# Minibinder design against Pantoea ECs1072

The target is an ECs1072 family phage-associated protein from Pantoea, and the sequence used may cover only one domain of it.

Target sequence: MTIAPDRESRLFETIYKNVLSALGMPGVTRFGSTLKAYVTYRTLIIFKLDLMLYDYKEKNDPFRFTLRGRAALDSFLFNYKGITFDKTATLTLHEVLTLLAPEIQTYQIPNDVMQLLKKKPEFSFEPFERSFSASQPDFFGTEWDPELLDRQYR

Starting 65-residue minibinder: MTNDGYEQALIEILHYPRANDQALLKEVLAEFEEISRSGSEEEFMARVRALVEDAYRRAGLPLPQ

The predicted pose of the binder on its target:
């Protein structure tokens, strides 16, 4: 990834706002520690997806003749999971994230980006200390804008 | 139940009624937005606990343990 750290941090913040809006909380200004971590981790997963797809596009179509928006995801799923394009068109965000869970889990965000994000009080990256008594809800499709990075990088 | 437990219960109710009771979900979200403007941490969490207890009662669900 060659995007400057402050630009990647702003991308994360934009995704965070999109996640809040999709959850029905665009005007919420305060969370307790559990909700703060919840929203942060949903944002982090989507952020990793966007960065993975950015890396894929830079490697395979740096001039963006074909790999834009959803098409980049479809190509990625075909290449890494063998899923045909007609099938990828029907996948929900939650199904996509499930299929790519190993890749997302191992994707490393640059340390300087993470240091900038950890300084912001609205985020909580304490991944292994939270206590949840129930399964986590599915991701909503509206939490992810597949064209966001293409617009932001213009 | 702890404050973290109440917040987890809020996460669950926000996702549960999206498919089943849109009116309850809209009311819970509007109340939570108002509560988020509370001044003190103690007032904020007290109002969150009350919101969650009321939301589960209205949904006919037991509070999670």
């Amino acid at each position: 990834m060659t995007i400057a750290p402050d630009r990647e941090s702003r991308l994360f913040e934009t995704i965070y706002k999109n996640v809040l809006s999709a959850l029905g909380m665009p005007g919420v200004t305060r969370f307790g520690s559990t909700l703060k971590a919840y929203v942060t981790y949903r944002t982090l997963i989507i952020f990793k997806l966007d960065l993975m797809l950015y890396d894929y596009k830079e490697k395979n179509d740096p001039f963006r003749f074909t790999l834009r928006g959803r098409a980049a995801l479809d190509s990625f799923l075909f290449n890494y999971k063998g899923i045909t394009f007609d099938k990828t068109a029907t996948l929900t965000l939650h199904e996509v994230l499930t299929l790519l869970a190993p890749e997302i889990q191992t994707y490393q965000i640059p340390n300087d980006v993470m240091q900038l994000l950890k300084k912001k009080p609205e985020f909580s990256f304490e991944p292994f200390e939270r206590s949840f008594s129930a399964s986590q809800p599915d991701f909503f499709g509206t939490e992810w804008d597949p064209e966001l990075l293409d617009r932001q990088y213009r | 139940m702890t404050n973290d437990g109440y917040e987890q219960a809020l996460i669950e109710i926000l996702h549960y009624p999206r498919a089943n009771d849109q009116a309850l979900l809209k009311e819970v979200l509007a109340e939570f937005e108002e509560i988020s403007r509370s001044g003190s941490e103690e007032e904020f969490m007290a109002r969150v606990r009350a919101l969650v207890e009321d939301a589960y009662r209205r949904a006919g669900l037991p509070l999670p343990q």

The site combines the target's L23–L35 stretch, its helical residues Y38 and R42, and a loop region between F128 and F140. It offers both hydrophobic side chains and backbone groups available for hydrogen bonding. The binder's first helix lies across target T34, L35, Y38 and P137, while its second helix and the following loop run along target G24–F31.

All structures and effects on binding described here are inferred by computation, not observed. Each variant is built on, and compared with, the best design so far, called the baseline.

## 1. D4L/R18L

D4L/R18L is expected to reduce affinity sharply, and no reliable complex is modelled. In the baseline, binder D4 hydrogen-bonds to target S33 and T34, while binder R18 bonds to the backbone of target L23 and rests against target F140. Leucine's side chain cannot make these hydrogen bonds, but the effects of the two mutations cannot be separated.

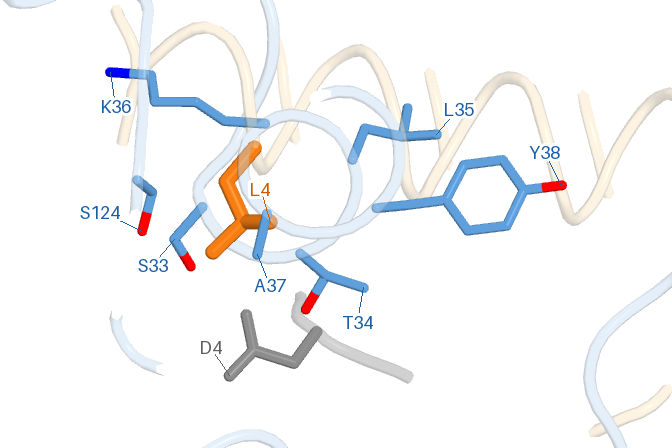
D4L overlaid on the earlier design's pose near target S33 and T34, with the old side chain gray, the new one orange and target residues blue. Each close-up shows one of several predicted models, with close polar atoms joined by dashes; the text follows the consensus of the predictions, so the two can differ.

## 2. Q8L/E41F

With Q8L/E41F, a large reduction in affinity is expected. Binder Q8 in helix 1 lies against target F132, and binder E41 in helix 3 only grazes target R30. Both become hydrophobic, and the binding mode turns uncertain. The old contacts do not show why.

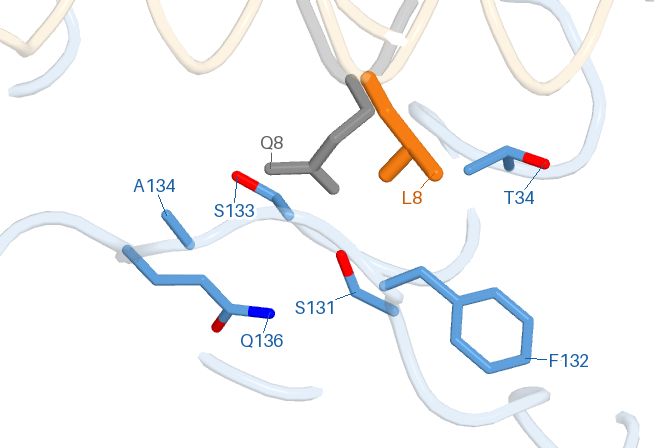
Q8L with target T34, S131 and F132.

## 3. E7Y

E7Y is expected to reduce affinity greatly, leaving no dependable placement. Binder E7 in helix 1 hydrogen-bonds to the backbone of target G32–L35. A carboxylate suits the exposed backbone NH groups typical of a helix's first turn, and tyrosine probably cannot reproduce that arrangement.

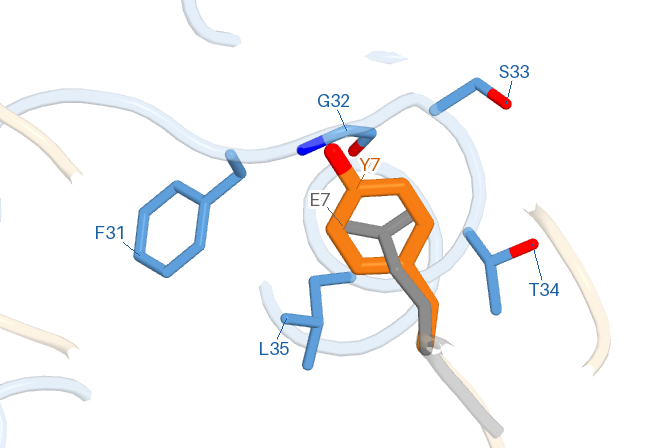
E7Y overlaid on the earlier design's pose at target G32–L35.

## 4. E12D

E12D is expected to enhance affinity and becomes the baseline. Binder E12 in helix 1 lies against target A134, whereas the shorter aspartate keeps the charge but makes no persistent contact. These contacts do not explain the gain.

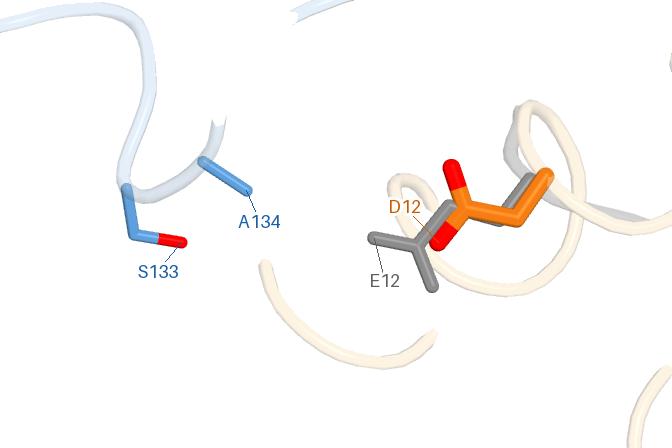
E12D beside target S133 and A134.

## 5. D4N/E41D

A steep reduction in affinity is expected from D4N/E41D, which has no well-defined docking. Binder D4, bonded to target S33 and T34, loses its charge, and binder E41 shortens at the edge of target R30. Negative charge may matter near the start of the target helix, though D4N is not isolated.

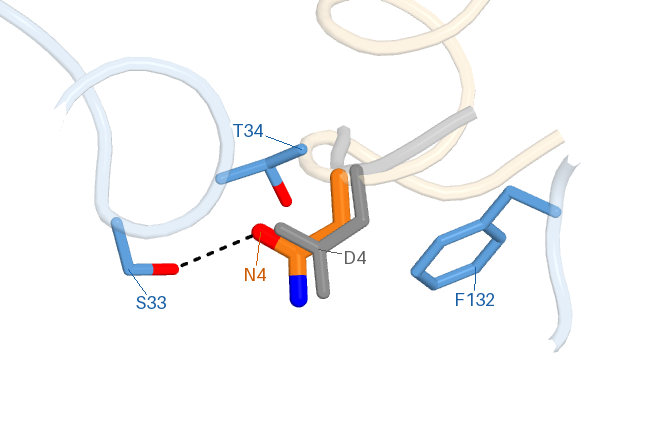
D4N near target S33, T34 and F132.

## 6. L14A/S38Q

L14A/S38Q is expected to reduce affinity substantially, with no trustworthy bound structure. Binder L14 in helix 1 brushes target M25, and loop residue S38 of the binder bonds to target R30 through its backbone. Glutamine retains those backbone atoms, so altered loop shape or lost hydrophobic bulk at position 14 might be responsible.

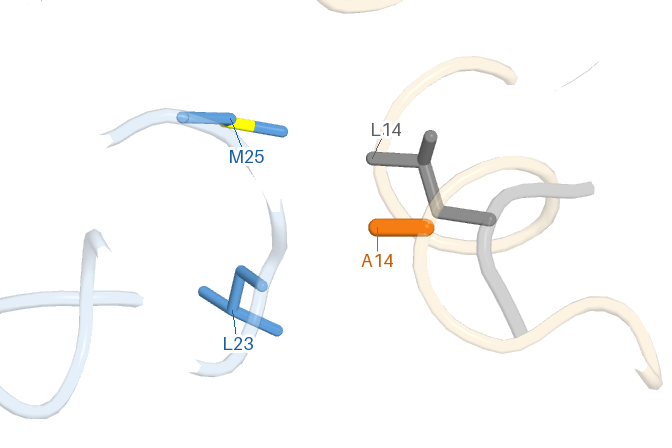
L14A beside target L23 and M25.

## 7. I11L

For I11L, reduced affinity is expected. Either side chain in this helix 1 position sits against target L35, Y38 and P137. However, binder H15 loses its hydrogen bond to target Y38, and binder F32 loses touch with target L35. Leucine's different branching may shift how the neighbouring residues settle.

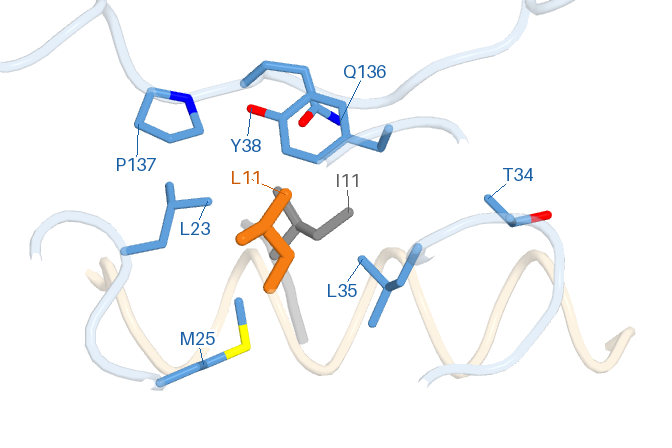
I11L among target L35, Y38 and P137.

## 8. F44E

F44E is expected to bring a major reduction in affinity, and the complex is no longer reliably modelled. Binder F44 in helix 3 covers target R30 and F31. Glutamate could in principle pair with arginine, but the result suggests that this patch prefers a broad nonpolar surface.

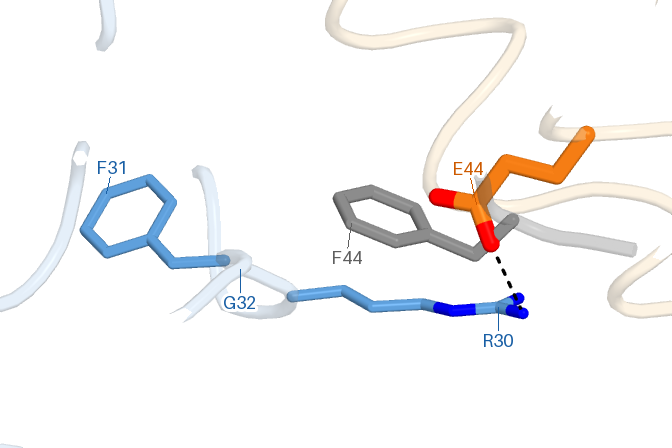
F44E near target R30, F31 and G32.

## 9. E33Q/F44V

Affinity is expected to be much reduced by E33Q/F44V, whose placement is uncertain. Binder E33 in helix 2 lies against target G27 and loses its charge. Valine keeps binder position 44 hydrophobic but may be too small to cover target R30 and F31. Either mutation could contribute.

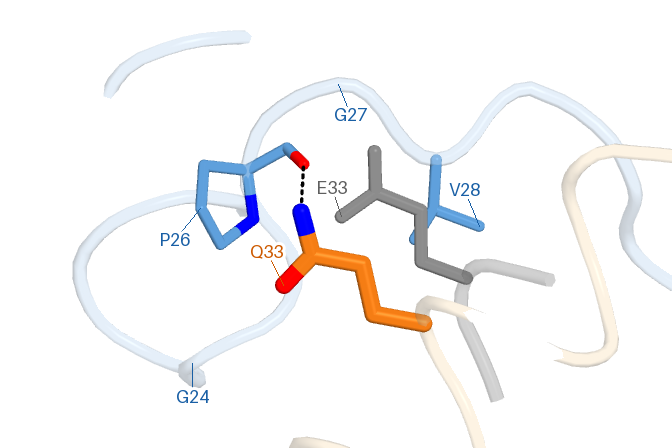
E33Q alongside target P26, G27 and V28.

## 10. R18L/R37K

R18L/R37K is expected to enhance affinity greatly and joins E12D in the baseline. Binder loop position 18 has no lasting target contact before or after, as R18's initial contacts are already absent in the E12D design. Binder position 37 in helix 2 only skims target G27 and T29 with either side chain.

The differences lie elsewhere. Binder Q8 now rests against target R130 and hydrogen-bonds to it and to the backbone of target E129. Meanwhile, binder D4 loses its bond to target S33, binder I11 leaves target P137, and binder S38 loses its backbone bond to target R30. Closer engagement of the target's E129–R130 segment may explain the gain, but neither mutation can be credited alone. The result also points toward D4L as the liability in variant 1, although the backgrounds differ.

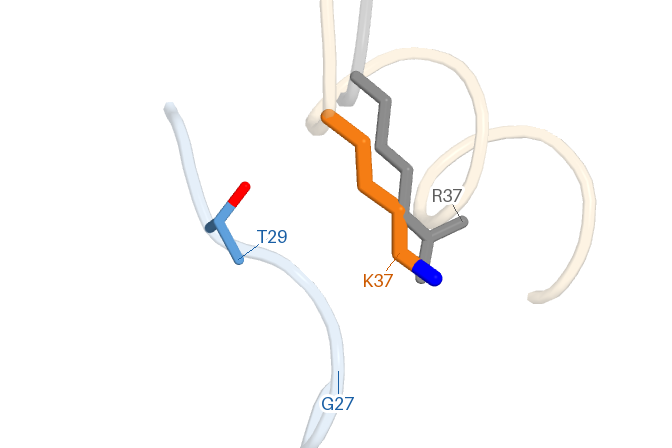
R37K near target G27 and T29.

## 11. H15F

H15F is expected to reduce affinity considerably. Binder H15 in helix 1 hydrogen-bonds to target Y38 and contacts target P137 and F140. Phenylalanine meets target L23, Y38 and P137, but gives up the hydrogen bond and target F140. Other contacts shift too: binder Y16 gains target S135, while binder E7 loses its packing against target L35. Histidine's polar ring appears to suit this spot better than a purely hydrophobic one.

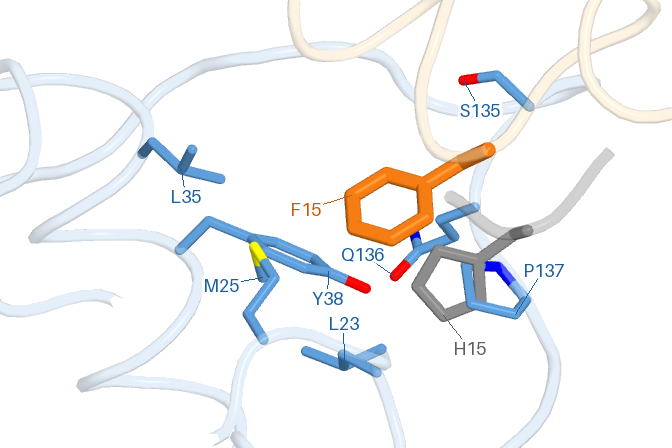
H15F among target L23, Y38 and P137.

## 12. T2S

From T2S, a large reduction in affinity is expected, with no convincing docked structure. Binder T2 lies in the N-terminal loop without a steady target partner, and serine removes only a methyl group. The contacts offer no explanation.

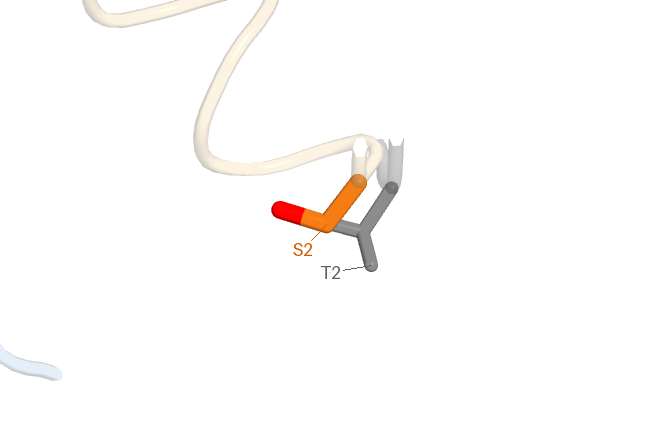
T2S, with no target residue close enough to be drawn.

## 13. E7A

E7A is expected to reduce affinity severely and leaves the binding mode unresolved. Alanine removes the carboxylate with which binder E7 bonds to the backbone of target G32, S33 and T34. Since small and large replacements both fare poorly, the lost hydrogen bonds are a likelier cause than crowding alone.

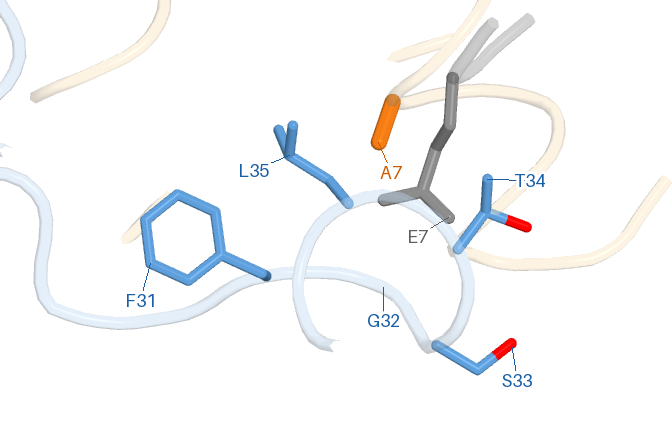
E7A overlaid on the earlier design's pose at target G32–L35.

## 14. I11V/Q65N

A marked reduction in affinity is expected for I11V/Q65N, which lacks a reliable placement. Binder I11 now nestles among target L35, Y38, F128 and R130, while the binder's terminal Q65 just brushes target F132. Valine may underfill the space at position 11, though both side chains shorten together.

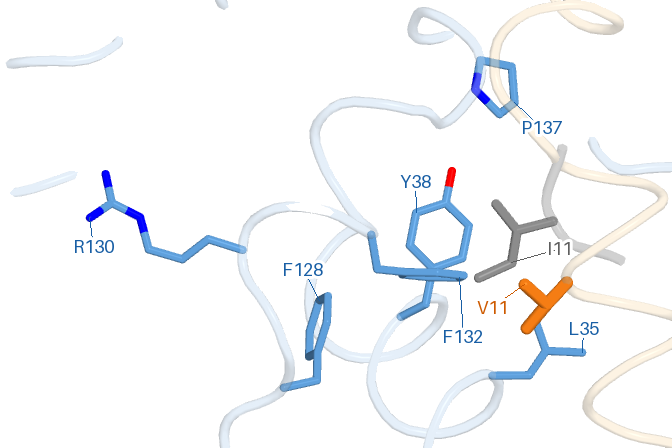
I11V among target L35, Y38, F128 and R130.

## 15. H15F/K26E

H15F/K26E is expected to reduce affinity strongly, and no dependable complex emerges. Binder position 15 again loses the ability to hydrogen-bond to target Y38. Binder K26 in helix 2 has no persistent target contact, and reversing its charge does not offset H15F.

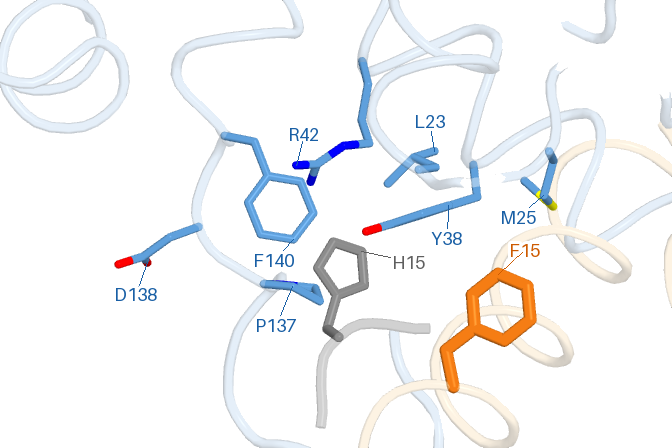
H15F overlaid on the earlier design's pose near target Y38, P137 and F140.

## 16. H15F/M45W

With H15F/M45W, affinity is expected to be greatly reduced. In binder helix 3, W45 sits against target G32, which M45 only grazes. Binder F15 contacts target L35, Y38 and P137 without histidine's hydrogen bond, and binder D4 loses its bond to target T34. The added contact seems insufficient to compensate.

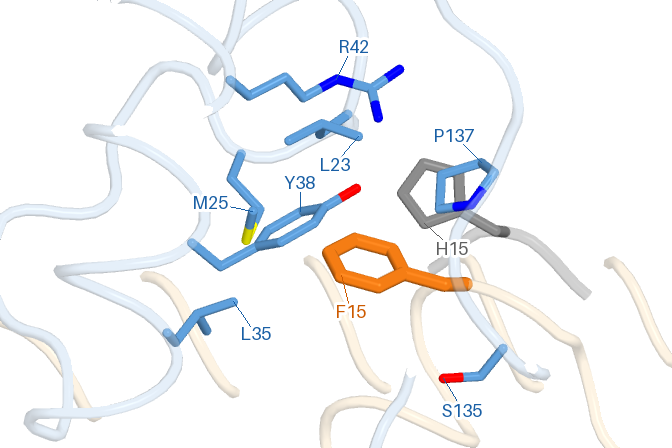
H15F among target L35, Y38 and P137.

## 17. S36W/F44E

S36W/F44E is expected to cause a large reduction in affinity, with the docking left uncertain. Binder S36 in helix 2 fits against target V28 and R30 and hydrogen-bonds to target T29. Tryptophan may crowd that close approach, but F44E, which removes the ring over target R30 and F31, could account for the result alone.

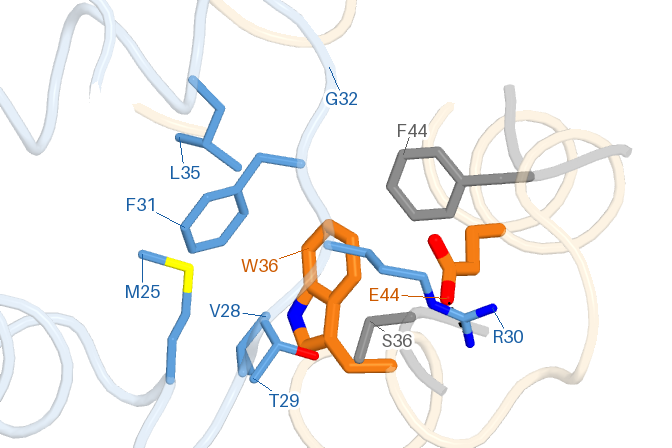
S36W/F44E along target V28–F31.

## 18. D12W

Sharply reduced affinity is expected from D12W, and no credible complex is modelled. In the current baseline, binder D12 forms a salt bridge with target R130, a contact absent when E12D is first introduced. Tryptophan removes the charge and adds bulk, and either change may disrupt this region.

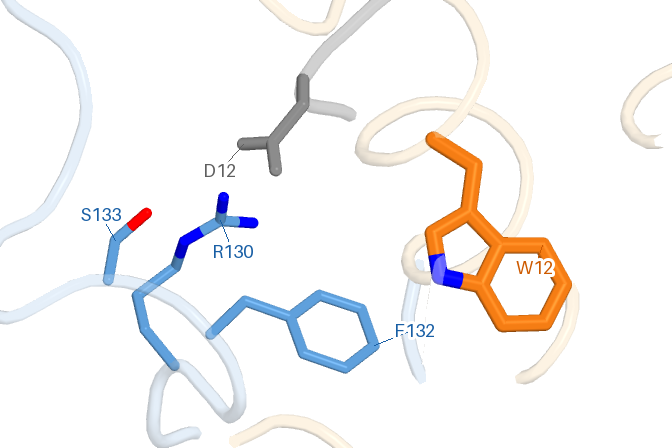
D12W overlaid on the earlier design's pose near target R130, F132 and S133.

## 19. H15F/D54S

H15F/D54S is expected to reduce affinity heavily, without a settled binding mode. Binder D54 in helix 3 has no regular target partner. The lost bond between binder H15 and target Y38 is again a plausible cause, as H15F fares poorly alone too.

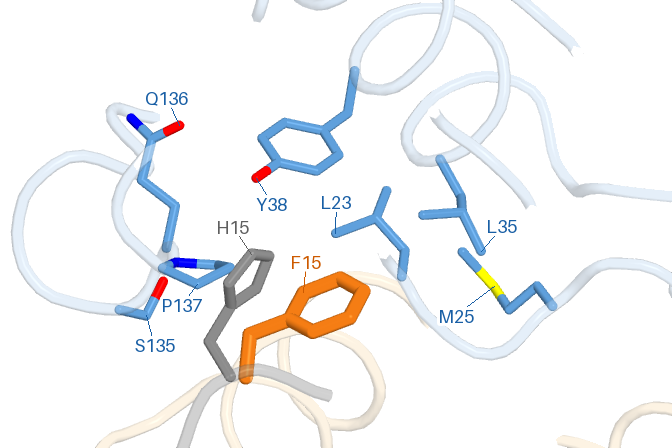
H15F near target L23, Y38 and P137.

## The overall best design

The best design is variant 10, carrying E12D/R18L/R37K. It is expected to have greatly enhanced affinity over the start, and its interface is predicted with confidence.

Final sequence: MTNDGYEQALIDILHYPLANDQALLKEVLAEFEEISKSGSEEEFMARVRALVEDAYRRAGLPLPQ

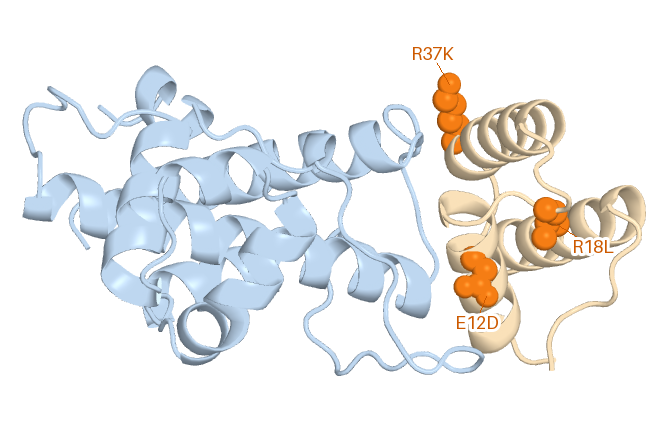
The final complex, with the target pale blue, the binder pale orange and side chains that differ from the start as orange spheres.

## What the predictions favor

On binder helix 1, the predictions favor glutamate at position 7 against the target's G32–T34 backbone, isoleucine at 11 against target L35 and Y38, and histidine at 15 bonded to target Y38. Aspartate at binder position 12 pairs with target R130, and glutamine at 8 bonds to target E129 and R130. Binder D4 supplies polar contacts to target T34 and S131, although it and Q8 are only mutated in combination with other positions.

Along the target's M25–F31 stretch, the modelled interface uses aromatic rings at binder positions 32 and 44, a small serine at 36, and backbone bonds from binder G39 and S40 to target R30. Binder L18 and K37 are favored as a pair, despite having little direct contact.

The predictions argue against removing the carboxylate at binder position 7, changing the branching at 11, placing tryptophan at 12 or phenylalanine at 15, and putting an acid at 44. Even conservative changes away from the interface, such as T2S, can be expected to reduce affinity and need checking individually.